Researcher: Which surface of the target does the binder cover? The target is a DUF1018 domain-containing protein from Fusobacterium, possibly just one domain of it, and the design is a 64-residue minibinder.

Target sequence: MEKIKNGQIKYIHILKNKLNLKDEDYRNLLESKFNKKTSKDLSSKQAEILIKILERLIDNYATEKQKNKLNSLYRKVYKEKDKKEFIEEYLGKGKTENNMNIQECSKLIYILEEIVEWQEKKFGGNNE

Starting binder: SEEERRKRKMRRILRFFLKSFVRMVEEILEAIESGSKSDSEIAEAAREAIALYRAIVEDDLALN

Backbone model:
């Protein structure tokens, strides 16, 4: 059984950082899936499986296209950049544009698109 | 409990939609104060904002 490779360790850290997982959630994932306390104890095969799990979680996260659209729409409706409270009010505390999933972001986009459409129809509102 | 969690989620979501609706109300008030729109234009915008708000809330509740 081949041990985890240094390249796999580095890539797992990159994926973990992108997911912004709490340490507790990450440890729970390792323990539930592999019965291990740290990724350094994984076999190379287990690390491949972990990498696929993390990549699948990232693939479920909102795309860069969605996040850019969300930001653009939010600025049109609220005339501000900081949308942290807006996101947390709908999705719950701890949710951010970087850990929301595709469906969650689509719902926020839909709501904002409807408001922007109303603004443009009734007030001719562009970046005003 | 599960019921308390569901109630907290519902209140949070209702608060969210109320805040979104307030933004539309603020734009209507700005138009009134500026005099940029006629009374009939304001009334139409308000009716459509109310219809839109109701449709969005109903769609969200039906999906969840």

Modeller: It is a mostly helical surface in the target's C-terminal half, mixing aromatic, aliphatic and charged side chains. Every structure and binding outcome here is a model's prediction, with nothing measured experimentally. Each variant is compared with the parent sequence, the best design so far. The starting binder has no reliably predicted position on the target.

Researcher: What does Phe16Met do, in the binder's first helix?

Modeller: It ranks worse. A flexible chain replaces an aromatic ring, but neither design is placed with confidence, so contacts cannot explain the drop.

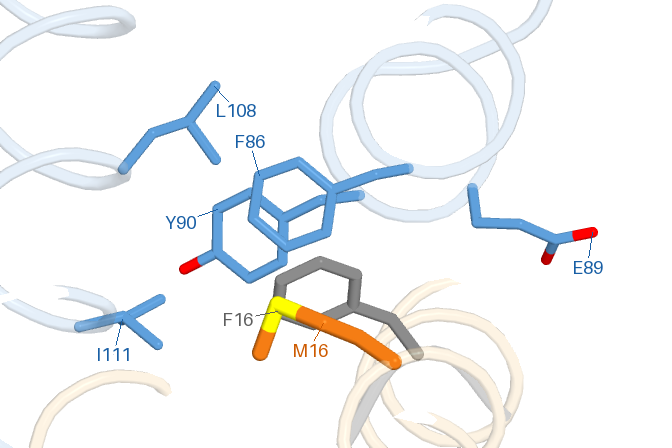
Phe16Met, with the old side chain gray, the new one orange, and target residues including Phe86, Tyr90 and Ile111 blue. Throughout, dashed lines are the polar contacts of just the one model drawn; the description keeps to bonds found in a majority of the models.

Researcher: And Glu48Lys with Asp60Tyr, both in the second helix?

Modeller: Computed binding goes down. The binder gives up two acidic side chains, though without a dependable structure I cannot say which matters.

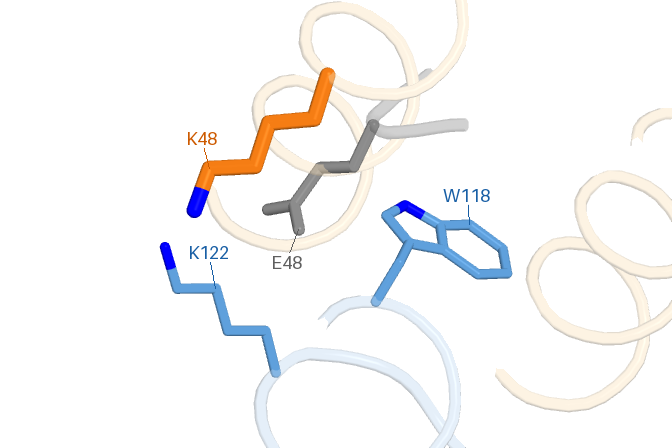
Glu48Lys beside target Trp118 and Lys122.

Researcher: How about Arg12Tyr in the first helix and Ala45Glu in the second?

Modeller: That pair is less likely to bind, by the model. Both changes make the binder more negative, but its placement stays uncertain, and so does the cause.

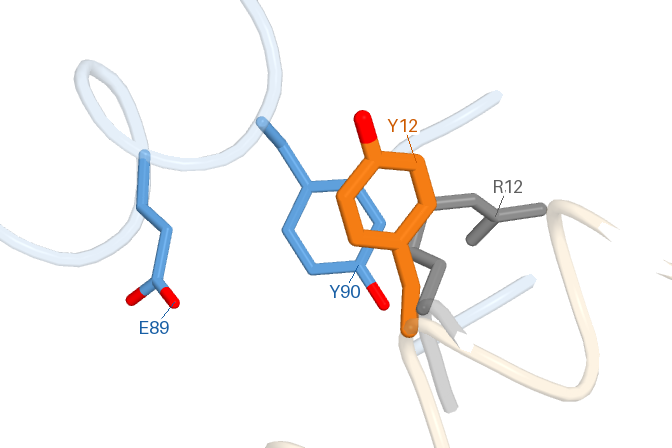
Arg12Tyr near target Glu89 and Tyr90, with the old binder overlaid on the new pose.

Researcher: What about Phe16Tyr with Lys37Met, in the loop between the helices?

Modeller: It is inferior by the score, so the start remains the parent sequence. The ring gains a hydroxyl and the loop loses a charge, with no trustworthy contacts to interpret.

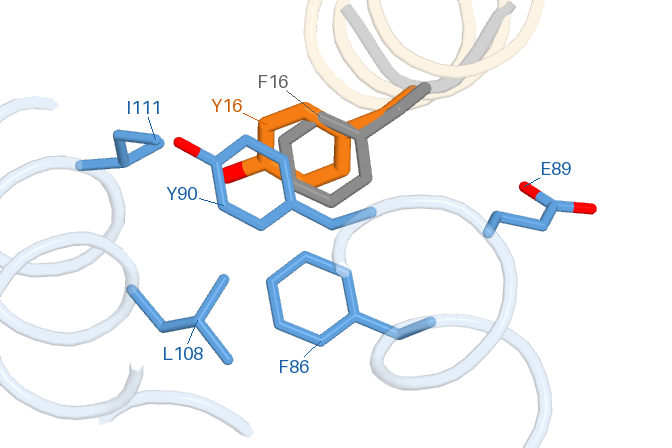
Phe16Tyr among target Phe86, Tyr90 and Leu108.

Researcher: What happens with Glu27Phe, in the first helix?

Modeller: Computed binding goes up sharply, and this becomes the parent sequence. The binder now takes a definite position, with its Phe27 against target Val77, Trp118, Gln119 and Phe123. A large ring plausibly anchors it by covering this mostly nonpolar patch.

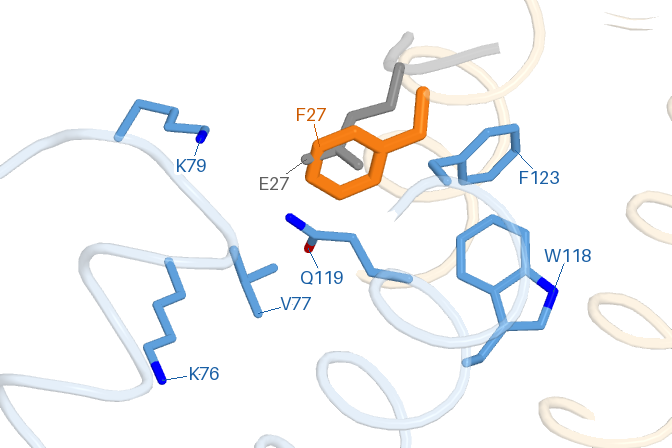
Glu27Phe with target Val77, Trp118, Gln119 and Phe123.

Researcher: And Arg12Glu with Asp59Leu, one in each helix?

Modeller: The variant ranks far worse. In the parent sequence, Arg12 hydrogen-bonds to the backbone of target Glu88, Glu89 and Tyr90, while Asp59 only grazes target Tyr110. The variant has no reliable placement. Glutamate cannot donate those bonds and brings negative charge to an acidic stretch, a likely cost, though Asp59Leu may contribute.

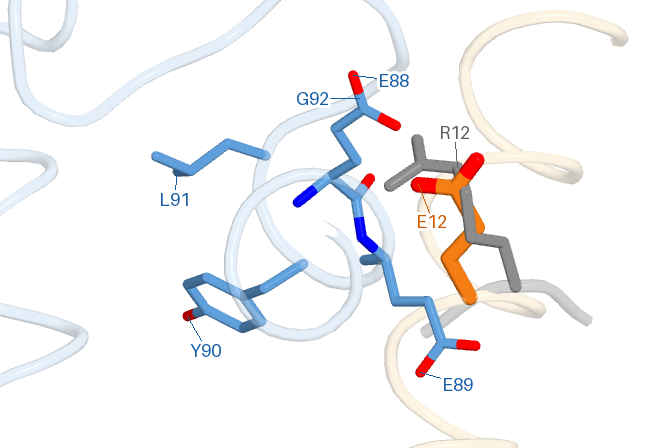
Arg12Glu overlaid on the earlier design's pose, near target Glu88, Glu89 and Tyr90.

Researcher: What do Lys19Arg and Met24Arg do in the first helix?

Modeller: They make binding much less likely, by the model. Binder Lys19 forms salt bridges with target Glu85 and Glu89, and Met24 rests on target Ile115 and Trp118. With the arginines, the docking becomes uncertain. Burying a charge at position 24 could be expensive, but the two changes are not separated.

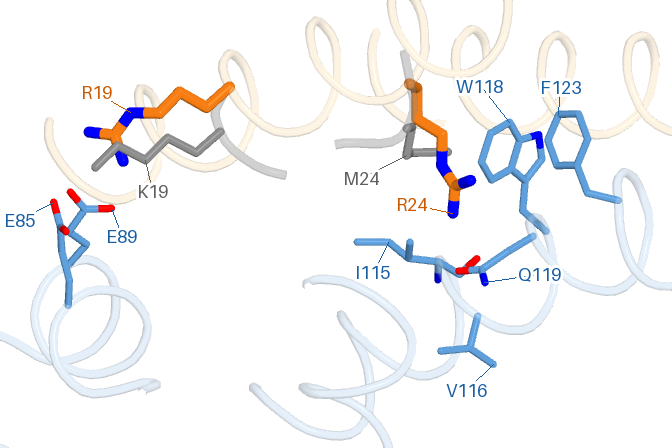
Met24Arg and Lys19Arg overlaid on the earlier design's pose, with target Glu85, Glu89, Ile115 and Trp118.

Researcher: How does Glu48Val with Leu52Phe fare, in the second helix?

Modeller: It is predicted to bind far worse. Before the changes, binder Glu48 pairs with target Lys122, and Leu52 lies against target Glu114 and Trp118; afterwards, no clear arrangement emerges. Valine cannot form the salt bridge, and phenylalanine may be too bulky for the leucine's space. Either could be responsible.

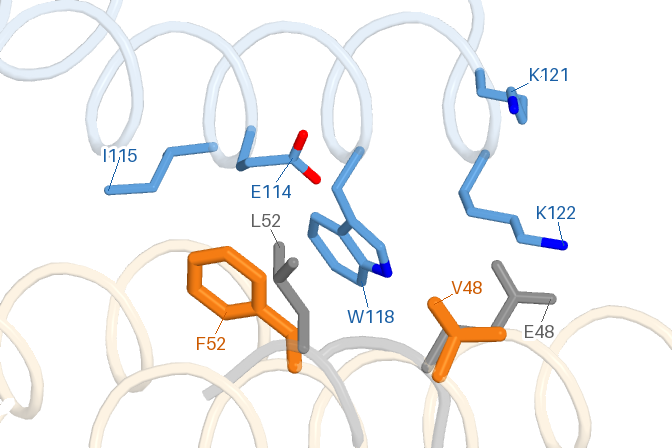
Glu48Val and Leu52Phe with target Glu114, Trp118 and Lys122.

Researcher: What about Arg15Lys, in the first helix?

Modeller: It ranks about the same and is not kept. Binder Arg15 hardly reaches target Glu89, whereas lysine lies against it and forms a salt bridge. That may add little because water competes for exposed charges.

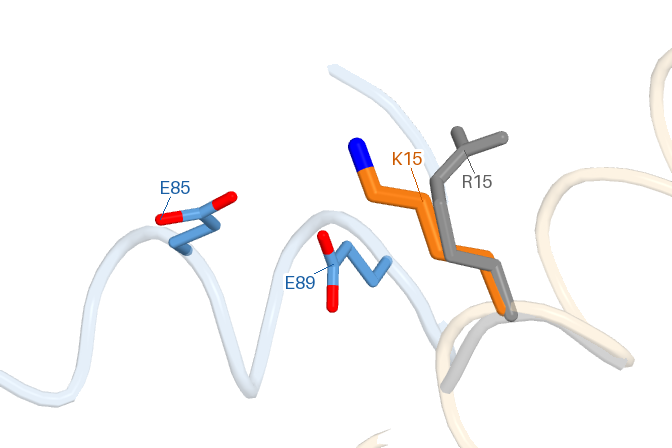
Arg15Lys near target Glu85 and Glu89.

Researcher: And Arg15Lys together with Ser20Val, in the same helix?

Modeller: This ranks far better, and both changes enter the parent sequence. Lys15 again bridges to target Glu89. Binder position 20 trades serine's hydrogen bond to target Tyr78 for valine's nonpolar contact with target Ile115. Since Arg15Lys alone is neutral, valine probably supplies the gain, perhaps because a small hydrophobic group tolerates burial better than a hydroxyl.

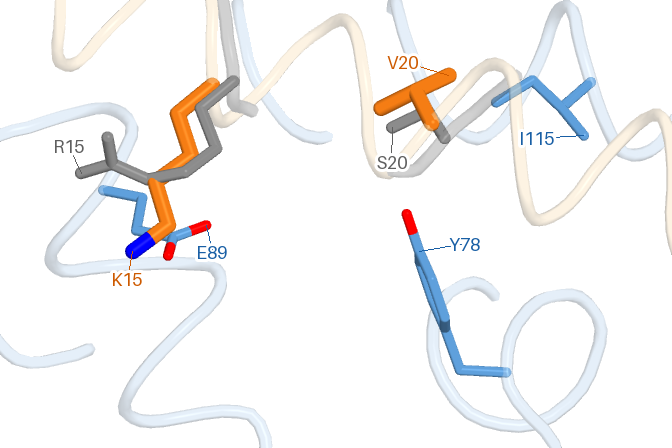
Ser20Val and Arg15Lys with target Tyr78, Glu89 and Ile115.

Researcher: What follows from Lys15Leu with Glu48Lys?

Modeller: Computed binding falls steeply. The parent sequence has salt bridges from Lys15 to target Glu89 and from Glu48 to target Lys122. Neither new side chain can make its predecessor's bridge, and the binder loses its defined position. Lysine at 48 may also repel target Lys122, although its share of the loss is unknown.

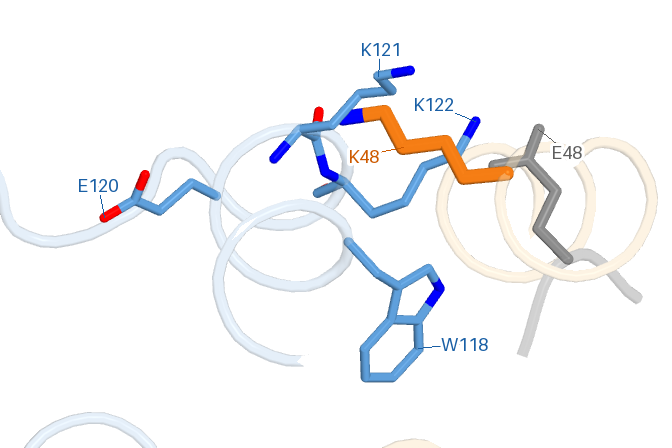
Glu48Lys overlaid on the earlier design's pose, near target Lys121 and Lys122.

Researcher: How about Phe16Met with Phe27Leu?

Modeller: The pair is predicted to bind worse. Binder Phe16 touches target Phe86, Glu89, Tyr90, Leu108 and Ile111, and methionine no longer reaches Leu108 or Ile111. Leucine at 27 keeps target Trp118 and Gln119 but loses Val77. Reduced nonpolar contact at either site could account for the decline.

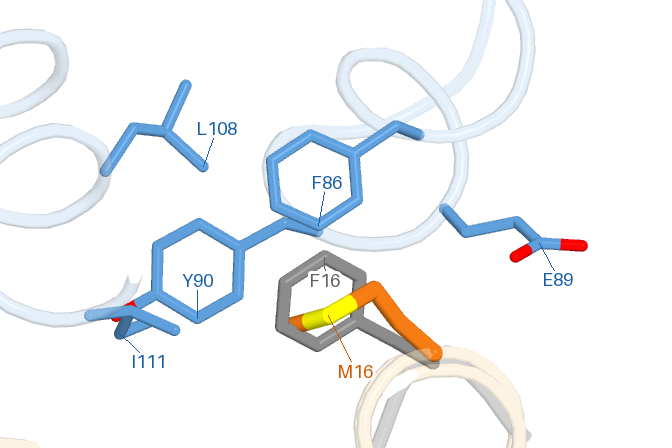
Phe16Met among target Phe86, Tyr90, Leu108 and Ile111.

Researcher: And Arg23Glu in the first helix, with Lys37Trp in the loop?

Modeller: That ranks worse. Binder Arg23 and Lys37 hydrogen-bond to the target backbone at Val77 and Lys122 respectively, and both bonds disappear. Glu23 instead pairs with target Lys81, while Trp37 leans on target Lys122 and Phe123. Binder Glu26 and Glu30 gain salt bridges, but Phe27, Ala31 and Ala45 lose some packing. The new charge pairs apparently do not repay those losses.

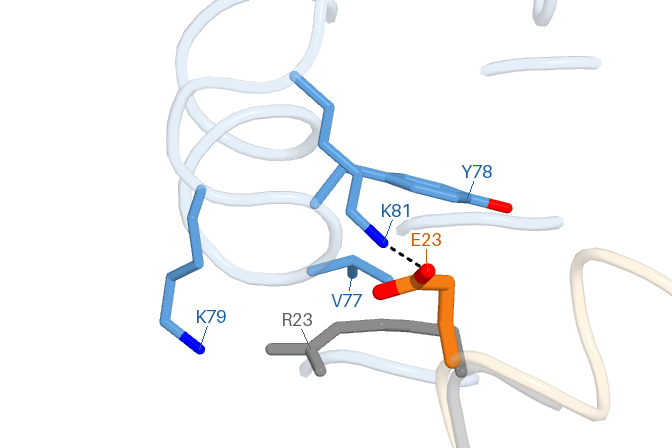
Arg23Glu with target Val77, Tyr78, Lys79 and Lys81.

Researcher: What do Met24Val and Asp60Phe give?

Modeller: A variant that is inferior by the score. Valine retains methionine's contacts with target Ile115 and Trp118, and binder Glu44 picks up target Lys122. Phe60 still touches target Tyr90 but lacks aspartate's hydrogen bond to it. That bond may matter, or the shorter valine may fill its space less well.

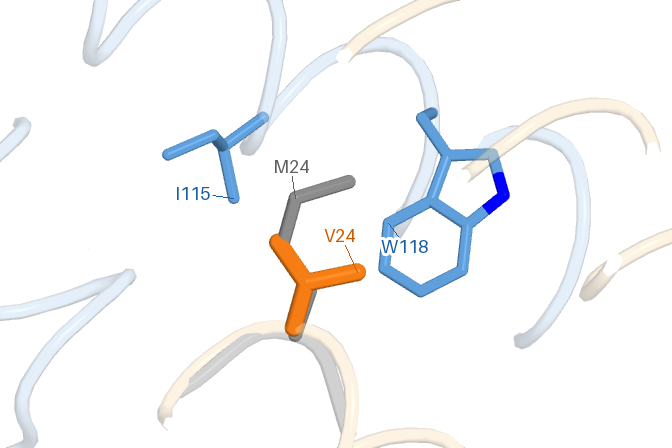
Met24Val beside target Ile115 and Trp118.

Researcher: What about Ala43Glu, in the second helix?

Modeller: Computed binding is essentially unchanged, and the parent sequence stays. Neither side chain makes lasting contact with the target, which fits the result. Binder Phe27 gains contact with target Phe123, to no evident benefit.

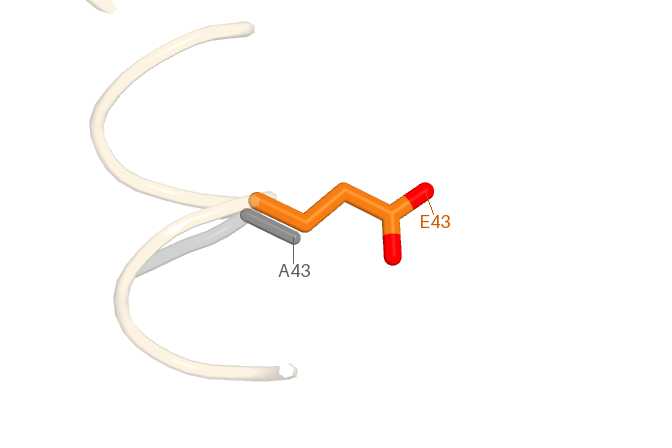
Ala43Glu, with no target residue close enough to draw.

Researcher: And Arg23Leu on its own?

Modeller: Binding becomes less likely, by the model. Leucine keeps contact with target Val77 and Tyr78 and adds Ile115, but cannot hydrogen-bond to the Val77 backbone. Glutamate loses that bond too, which suggests that this position benefits from a long hydrogen-bond donor.

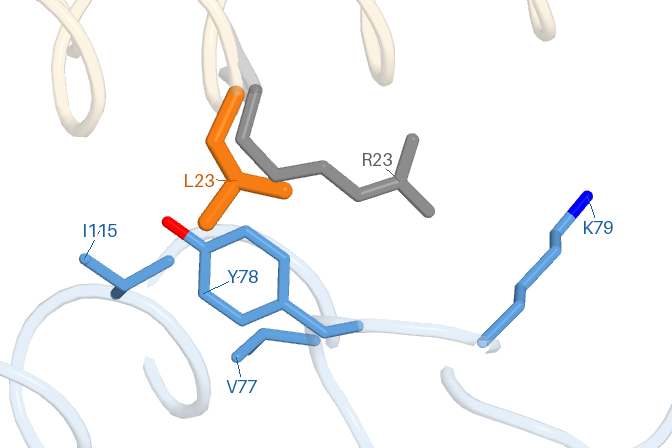
Arg23Leu with target Val77, Tyr78 and Ile115.

Researcher: How does Phe27Glu with Lys37Arg do?

Modeller: It is predicted to bind better and becomes the parent sequence. Binder Glu27 gives up target Val77, but lies along Trp118, Gln119 and Phe123 and hydrogen-bonds to Gln119. Arg37 keeps the bond to the target's Lys122 backbone while losing contact with Phe123, and binder Glu48 gains a salt bridge to target Lys121. Neither change can take sole credit. Position 27 is back to its starting residue, so perhaps the ring is dispensable once Val20 helps hold the binder.

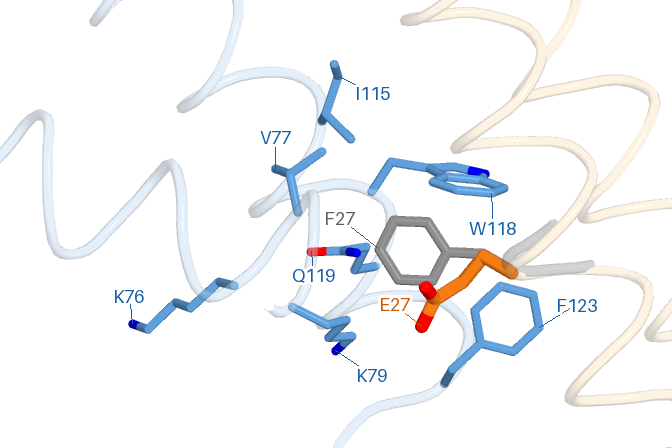
Phe27Glu with target Val77, Trp118, Gln119 and Phe123.

Researcher: What about Val20Ser with Leu52Phe?

Modeller: It ranks far worse. In the parent sequence, Val20 meets target Ile115 and Leu52 meets target Glu114 and Trp118, while the variant cannot be placed reliably. Losing valine's nonpolar contact and crowding position 52 both fit earlier results, but their effects cannot be separated here.

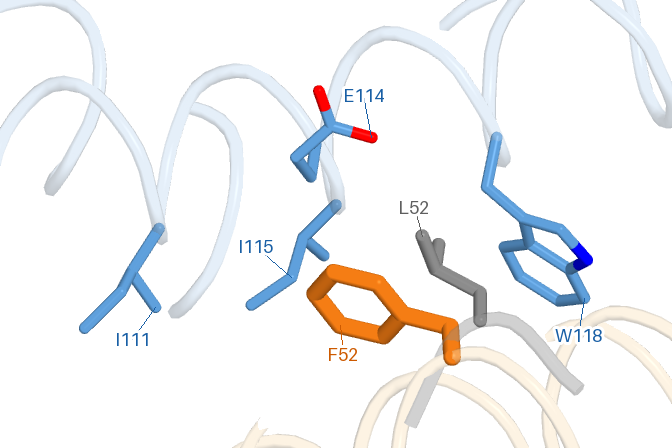
Leu52Phe among target Ile111, Glu114, Ile115 and Trp118.

Researcher: Which design is best overall?

Modeller: The one produced by Phe27Glu with Lys37Arg. It ranks far better than the start, has a confidently predicted interface, and differs from the start only by Arg15Lys, Ser20Val and Lys37Arg.

Its sequence is: SEEERRKRKMRRILKFFLKVFVRMVEEILEAIESGSRSDSEIAEAAREAIALYRAIVEDDLALN

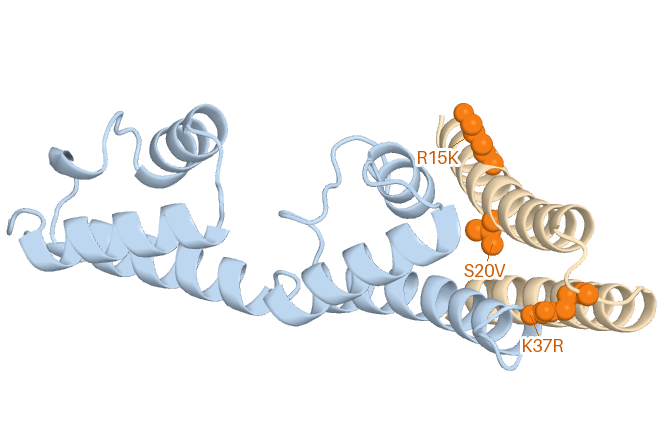
The whole final complex, with the target pale blue, the binder pale orange, and side chains that differ from the start as orange spheres.

Researcher: What does this target want from a binder, then?

Modeller: The predictions favor a nonpolar core. The binder's aromatic Phe16 and Phe17 cover target Tyr90 and Ile111, compact Val20 meets target Ile115, and Met24, Ile28 and Leu52 gather around target Trp118. Of these, a small hydrophobic residue at 20 has the clearest support. Position 27 seems to depend on context: phenylalanine helps greatly alongside Ser20, while glutamate serves alongside Val20 and Arg37.

Around that core, they favor long donors reaching the target backbone, namely binder Arg12, Arg23 and Arg37. They also favor complementary charges, with binder Lys19 facing target Glu85 and Glu89, and binder Glu48 facing target Lys121 and Lys122. Binder Asp60 adds a hydrogen bond to target Tyr90, while lysine and arginine rank alike at 15.

The predictions argue against replacing Phe16 or Arg23. On the less certain evidence of paired changes, they also discourage an acid at 12, a charge at 24, a bulky ring at 52, and removing the acid at 48 or 60.